Client: A methionine just past a glycine turn stands out at this site, a greasy side chain among many charged ones. The target is the C-terminal domain-containing protein of a TetR/AcrR family transcriptional regulator from Tissierellia, and the binder is a 64-residue minibinder.

Target sequence: MSQKKIDIKNKLAQSFKEQMLKHPFEKITIKMITDDAGVIRPTFYNYYQDKNAVFENILKEELFDPLYALVDIGMEREAIRMIFTYFGKNQEFYNRAFKTTGQNSFEEILVNMLTEFLFHIFDKRSKKINNSVKSLSNKDIAVYYTVGLVYVLKIWMLQNSNNDNSIDKIIDAYHFLVSHSLTDIFEID

Starting binder: SEEERREEEIEEVKEAIKEIEEELEELEEERDRSGGERREEIERRMKILRIVLGYLKQILLELM

A model of the two together, with the target as the first chain:
Amino acid sequence: MSQKKIDIKNKLAQSFKEQMLKHPFEKITIKMITDDAGVIRPTFYNYYQDKNAVFENILKEELFDPLYALVDIGMEREAIRMIFTYFGKNQEFYNRAFKTTGQNSFEEILVNMLTEFLFHIFDKRSKKINNSVKSLSNKDIAVYYTVGLVYVLKIWMLQNSNNDNSIDKIIDAYHFLVSHSLTDIFEID
Amino acid sequence: SEEERREEEIEEVKEAIKEIEEELEELEEERDRSGGERREEIERRMKILRIVLGYLKQILLELM
């Protein structure tokens, strides 16, 4: 994609972000986005199928491309912290984004993209699966962990003030939760 | 211990930062010798690595 086309695509995404900070997602029209970006309405459809697709582009460029690069350098252990840090820095936008509903909601888009990312890690780090979980595919397992992660992220972001101690605590809790059984979590012998 | 794990994480993040900074230096040299699609490809990679570097530096600051 040429540099000029990349600039227009990014300008539309930035305009969408500005509109999301001012209006409910459902009230944002393509015309509002293109007027703010200084282009005509048909130009939007050269880059995005609909408004929901803009969420996917923002997540790809700002979170997932960096996350994939993080894995490439062998730092996948830091992926959870990068995710929480990213959403914490963009809390106003994403709190509004999580309120979207219907087909292809922001949450559905995020779950799909995180599932693909986790599946990539599993595939890259493929090892023999414990016999007890073989009835679940690698994709099933990725979905299971993704739904849990997104739930914790949503609750953390919607209910907590976002500070460094809060991030460390929720990350530690999440890691403990996913690495231990219920009997360990509740200290049941 | 928690302190030992924290210190190990700090050292791993420091090493990753160093590796990324070295890769960026190599890419910068190659970019300066390149044009067209190769130059655009290098610039795209450098953009992504600068984002990762920013996050790793922030993570390091929070850990220390």

Consultant: That is the target's Met75, which the binder's first helix touches while the second runs past Pro66 and Met82. All structures and changes in binding here come from computer prediction, with no laboratory measurement.

Client: What happens with E9K/E12R/V13M/R45E?

Consultant: Predicted affinity is essentially unchanged. Binder Lys9 pairs with the target's Glu78 but faces Arg81, formerly a salt-bridge partner. Arg12 turns a bridge with target Arg77 into a like-charge encounter, Met13 leans on Met75, and Glu45 makes no lasting contact. Gains and losses may cancel, and the starting design remains the template.

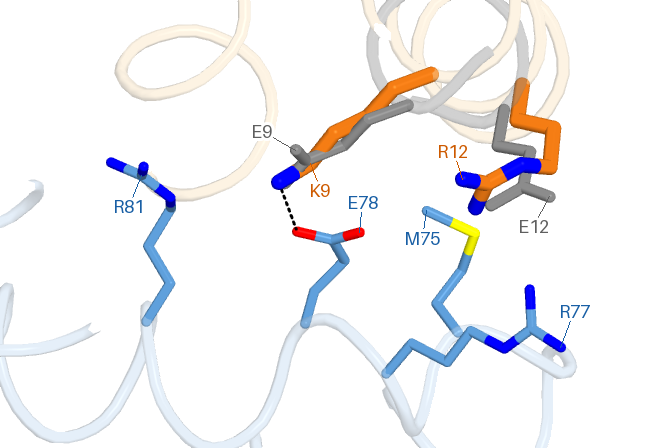
E9K and E12R near Arg77, Glu78 and Arg81, with old side chains gray, new ones orange and target residues blue. Throughout, dashed lines are the polar contacts of just the one model drawn; the discussion ignores those that don't recur across predictions.

Client: And E19V/E40Y/Y55K/Q58R?

Consultant: Predicted affinity decreases sharply, and the variant cannot be placed reliably. In the template, binder Tyr55 lies against the target's Met82, Thr85 and Tyr86, and Gln58 hydrogen-bonds to Lys89. Losing the ring and putting arginine near that lysine are plausible causes, though neither is isolated.

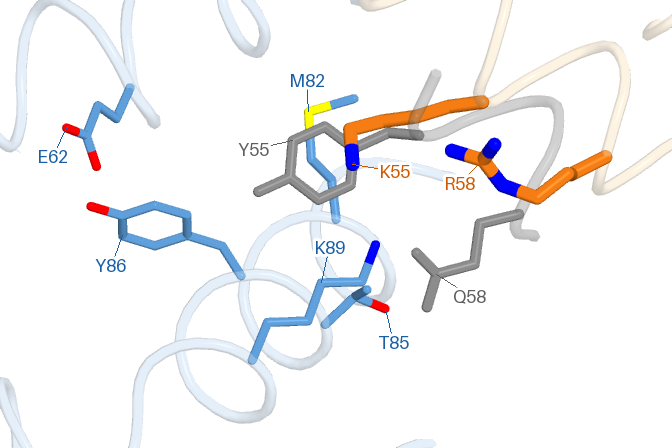
Y55K and Q58R with target Met82, Thr85, Tyr86 and Lys89.

Client: What does E62S do?

Consultant: It leaves predicted affinity about level. Binder Glu62 only grazes the target's Arg81 and serine has no regular partner, so little seems to be at stake.

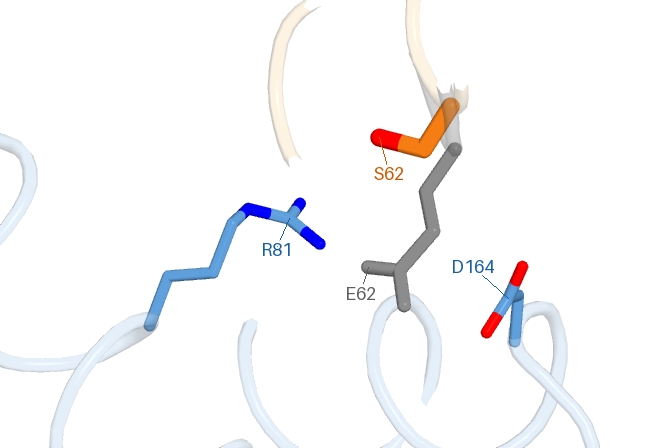
E62S beside target Arg81 and Asp164.

Client: How about Y55F?

Consultant: Predicted affinity increases, and this becomes the template. Without its hydroxyl, the binder's ring keeps target Met82 but exchanges Thr85 and Tyr86 for Leu70, Glu78 and Arg81. A wholly nonpolar ring probably settles better among leucine, methionine and the carbon stems of those charged residues. The gain comes even though binder Gln58 loses its hydrogen bond to Lys89.

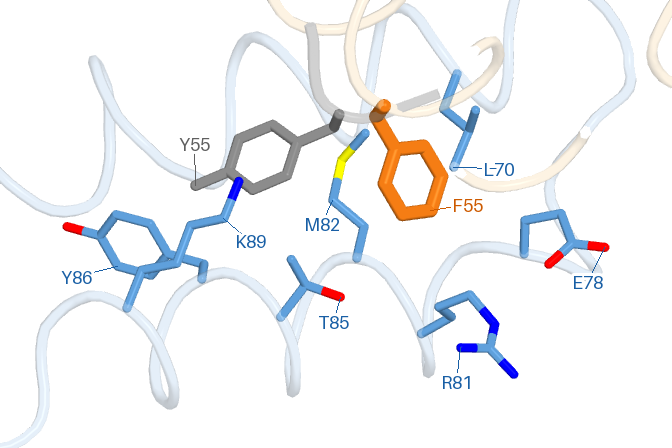
Y55F among target Leu70, Glu78, Arg81, Met82, Thr85 and Tyr86.

Client: What comes of E12P/E40D/R44E/L49E?

Consultant: A decrease in predicted affinity. Binder Pro12 gives up the salt bridge to target Arg77 and may also strain the first helix. The shorter Asp40 loses a hydrogen bond to the backbone of target Gln3, while Glu44 and Glu49 find no stable partners. Any of these could contribute.

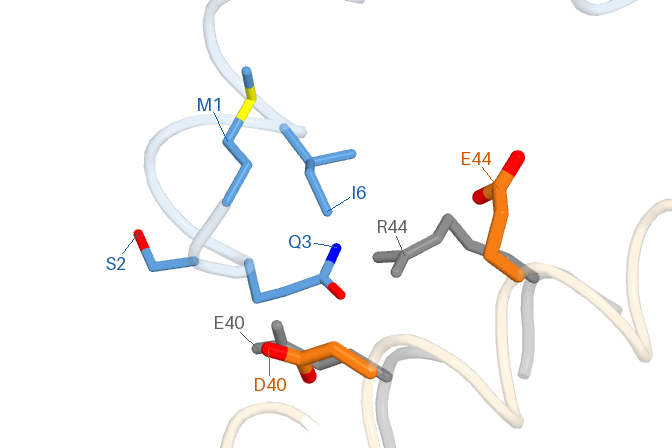
E40D and R44E with target Met1, Ser2, Gln3 and Ile6.

Client: And E19K/R44E/L49M/L56S?

Consultant: Predicted affinity decreases here too. Binder Lys19 drops the contact with target Ile73, and Glu44 brings its negative charge close to Glu61. Met49 stays peripheral. Ser56 does touch Met75, but replacing leucine with a small polar residue may weaken the binder's own core.

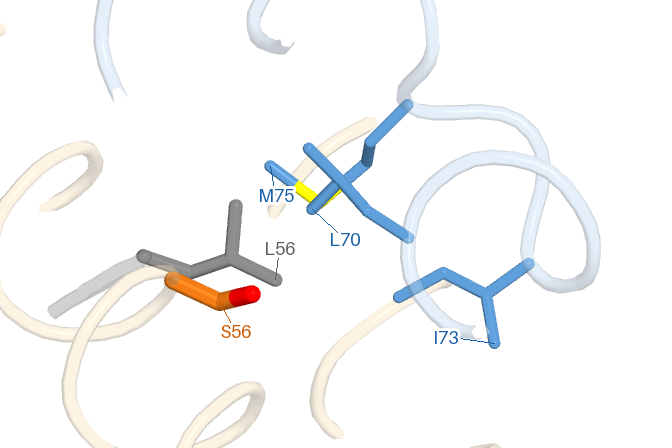
L56S near target Leu70, Ile73 and Met75.

Client: What about E19F?

Consultant: No real change in predicted affinity. The binder's phenylalanine rests on target Ile73 as the glutamate did, so a larger nonpolar surface apparently adds little there.

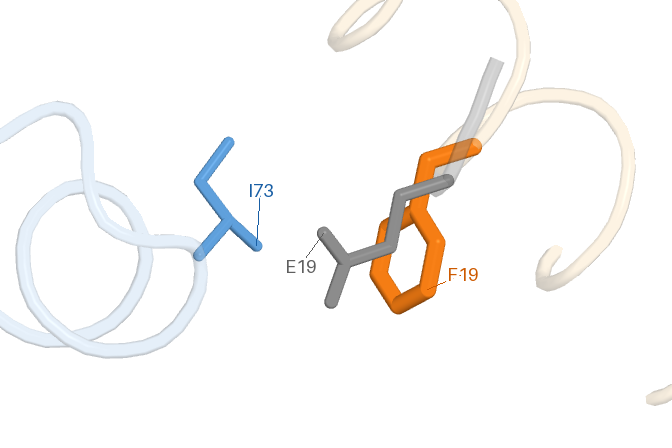
E19F beside target Ile73.

Client: How does L49I/E62V fare?

Consultant: Its predicted affinity decreases. Binder residue 49 brushes target Ala69 either way, and residue 62 moves from a faint contact with Arg81 to one with Asp164. That hardly explains the loss. Both new side chains are beta-branched, which might suit the helix less well.

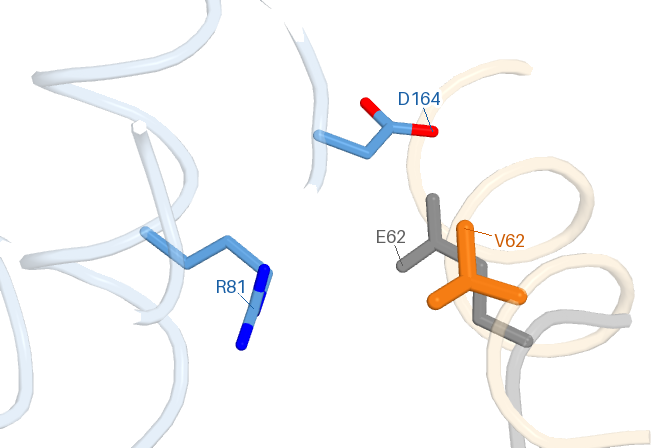
E62V with target Arg81 and Asp164.

Client: And E12L/A16G/L56M/E62V?

Consultant: The decrease in predicted affinity is large. Binder Leu12 touches the target's Met75 and Arg77 but cannot form the salt bridge. Gly16 removes the methyl group that sat against Met75, and glycine tends to loosen helices. Met56 reaches Met75 and Val62 skims Asp164, evidently without making up the difference.

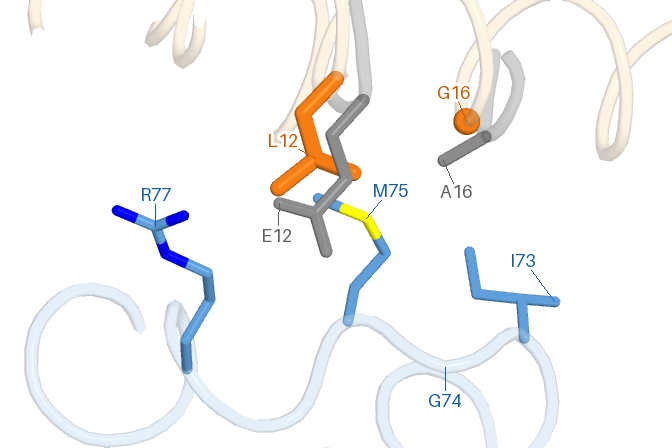
E12L and A16G near target Ile73, Gly74, Met75 and Arg77.

Client: What happens with E12D/E19I?

Consultant: Predicted affinity holds steady. Binder Asp12 keeps the salt bridge with target Arg77, so either acid seems able to reach it. Ile19 touches Ile73 more lightly than glutamate does. The template still differs from the start only by Y55F.

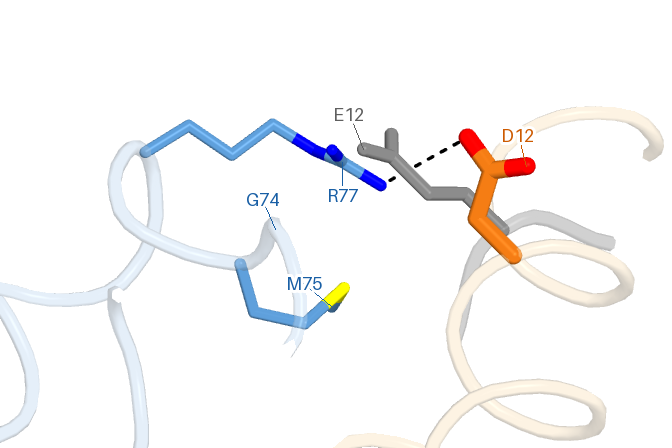
E12D with target Gly74, Met75 and Arg77.

Client: How about E9H/E40L?

Consultant: This variant increases predicted affinity, and both replacements enter the template. Binder Glu9 sat near the like-charged target Glu78, whereas histidine hydrogen-bonds to it and lies against Arg77. Leu40 trades the backbone hydrogen bond at target Gln3 for packing against Ser2, Gln3 and Ile6. Relieved repulsion and added nonpolar contact could each help.

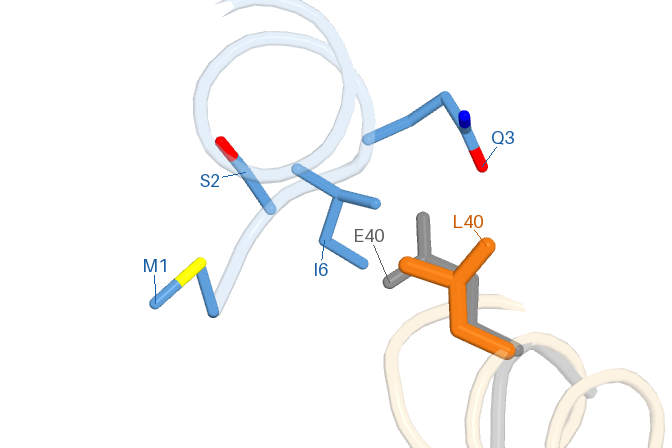
E40L with target Met1, Ser2, Gln3 and Ile6.

Client: What does V13A/I20K/I48V/F55I do?

Consultant: Predicted affinity decreases steeply, with no trustworthy binding arrangement left. In the template, binder Ile20 meets target Ile73, Ile48 meets Asp65, and Phe55 sits by Leu70 and Met82. Putting a charge at the first and shrinking the other two, along with Val13, probably removes too much nonpolar contact at once.

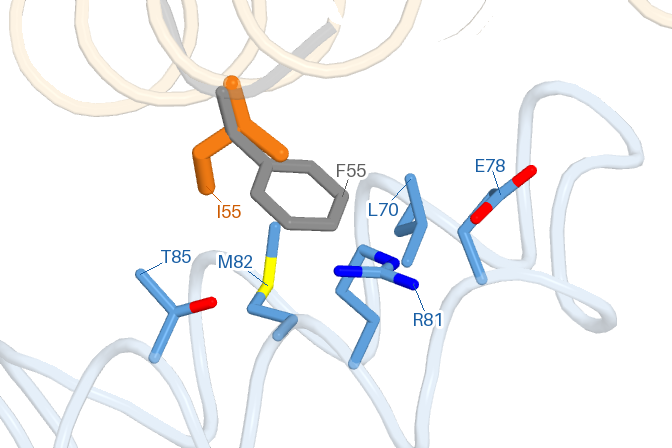
F55I, with the variant laid onto the template's pose, among target Leu70, Glu78, Arg81 and Met82.

Client: And I20V/R44Y/Q58E/E62L?

Consultant: There is an increase in predicted affinity, so these all carry forward. Binder Arg44 bridged to target Asp65 but sat close to the positive Lys60. Tyrosine avoids that repulsion, lies along Glu61 and Asp65, and hydrogen-bonds to the latter. Glu58 gains a salt bridge with target Lys89, Leu62 meets Asp164, and Val20 retains Ile73. Binder Ile48 and Leu56 also settle against Pro66 and Met75 respectively, while Ile59 leaves Glu78. The credit belongs to the set.

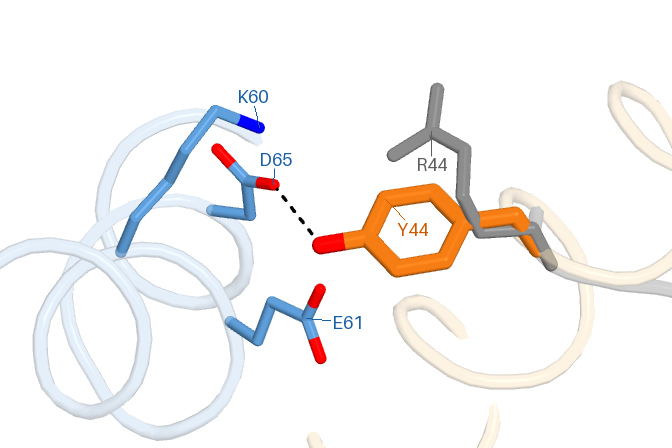
R44Y beside target Lys60, Glu61 and Asp65.

Client: What about R45K?

Consultant: Predicted affinity hardly moves. Binder Arg45 only skirts the target's Ala69 and Asp72, and lysine has no consistent contact, which suggests a position at the margin.

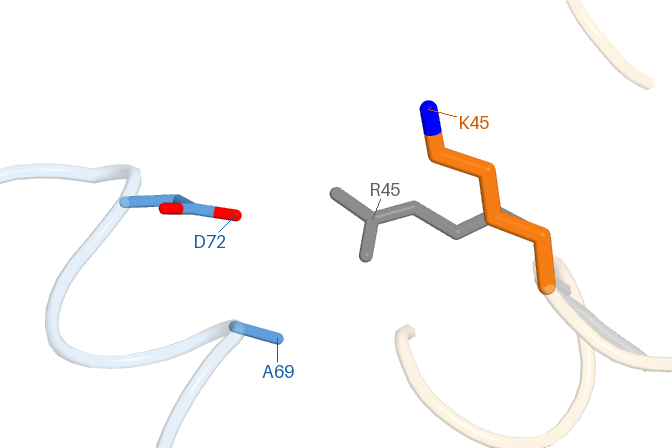
R45K near target Ala69 and Asp72.

Client: And L62E?

Consultant: That reversal leaves predicted affinity much the same. Binder Glu62 exchanges contact with target Asp164 for a salt bridge to Arg81, but also approaches the like-charged Asp168. Elsewhere, binder Ile59 regains Glu78 and Leu56 loses Met75. Leucine stays in the template, though it is unlikely to account for the preceding gain by itself.

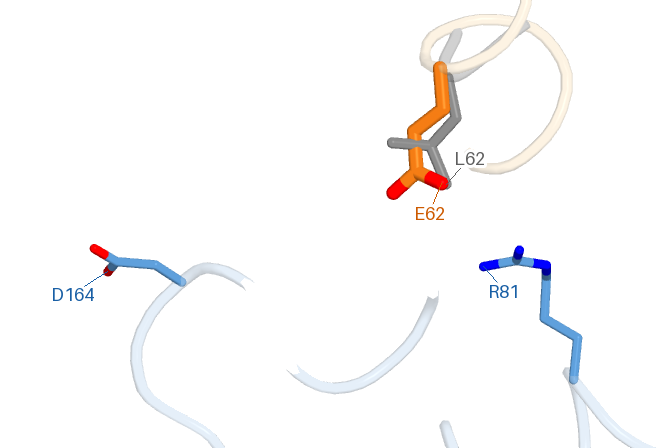
L62E with target Arg81 and Asp164.

Client: How does E19R/K47L/F55M/I59K fare?

Consultant: Predicted affinity decreases greatly. Binder Met55 keeps only target Met82 from the ring's surroundings, and Leu47 makes no lasting contact. Lys59 leaves Arg81 to bond with Thr85 and Asp164, while Arg19 hydrogen-bonds to the Ile73 backbone. The first helix appears to shift, since His9 and Glu12 move from target Arg77 to Arg81 and Val20 loses Ile73. The new polar bonds seem a poor exchange for the lost packing.

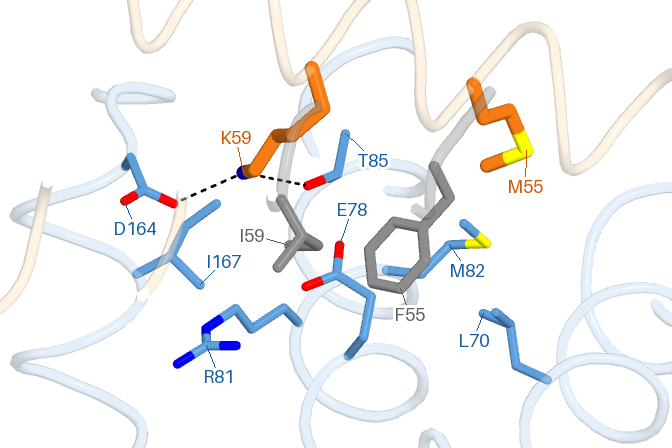
F55M and I59K among target Leu70, Glu78, Arg81, Met82, Thr85 and Asp164.

Client: What comes of H9Q/E19I?

Consultant: No clear shift in predicted affinity. Binder Gln9 loses histidine's hydrogen bond and barely reaches target Glu78, Ile19 loosens on Ile73, and Ile59 picks up Glu78. That hydrogen bond therefore looks dispensable, and avoiding an acid at position 9 may matter more.

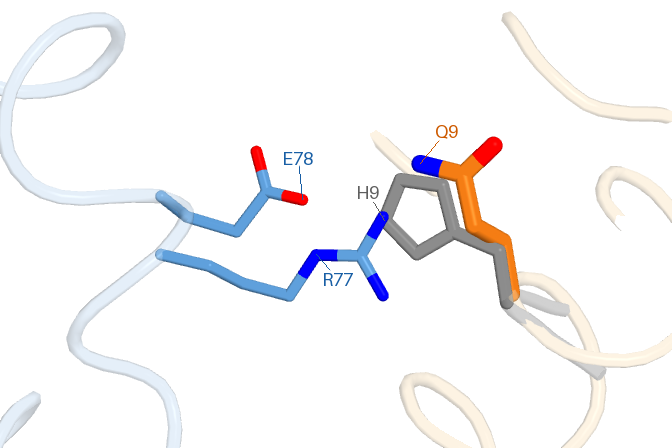
H9Q beside target Arg77 and Glu78.

Client: And L49I?

Consultant: Predicted affinity stays about where it is. Either binder side chain just brushes target Ala69, although Leu62 loses its contact with Asp164. This casts some suspicion on valine in the earlier L49I/E62V variant, but the templates differ.

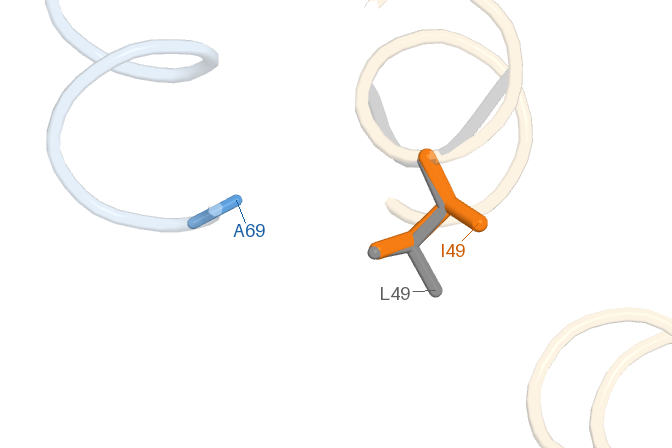
L49I near target Ala69.

Client: Which design comes out best overall?

Consultant: The template carrying E9H/I20V/E40L/R44Y/Y55F/Q58E/E62L. Its predicted affinity is far higher than the starting design's, and its interface is modelled with confidence.

Final binder: SEEERREEHIEEVKEAIKEVEEELEELEEERDRSGGERRLEIEYRMKILRIVLGFLKEILLLLM

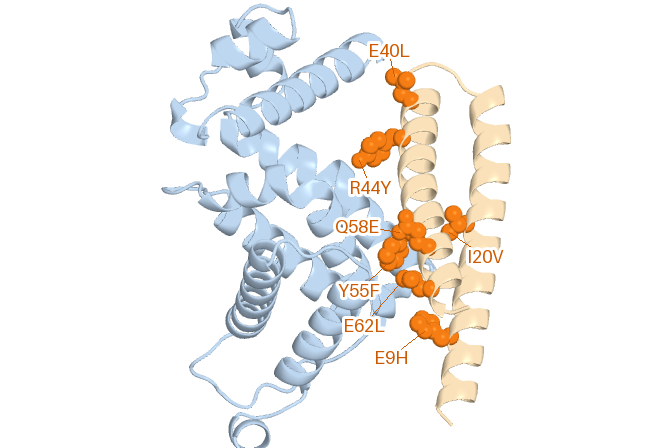
The whole final complex, with the target pale blue, the binder pale orange and side chains that differ from the start as orange spheres.

Client: So what does this target want from a binder?

Consultant: The predictions favor a nonpolar center with matched polar groups around it. The clearest preference is for phenylalanine at binder position 55, against the target's Leu70, Met82, Glu78 and Arg81. It is the only replacement that improves predicted affinity on its own. Aliphatic side chains at binder 48, 51 and 52 cover target Pro66, with Ala16 and Leu56 on Met75, valine or isoleucine at 20 on Ile73, and Ile59 on Arg81.

Around that center, the favored binder has an acid at 12 for target Arg77, a neutral polar residue at 9 near Glu78, leucine at 40 by Ile6, tyrosine at 44 for Asp65, and glutamate at 58 for Lys89. Support for these comes from combined replacements. Binder positions 19, 45, 49 and 62 accept some variety.

The predictions argue against losing the ring at 55, putting proline or glycine in the first helix, placing lysine at 20 or 59, and using glutamate at 44 or valine at 62. Each appears only alongside other replacements, so these are cautions rather than proven causes.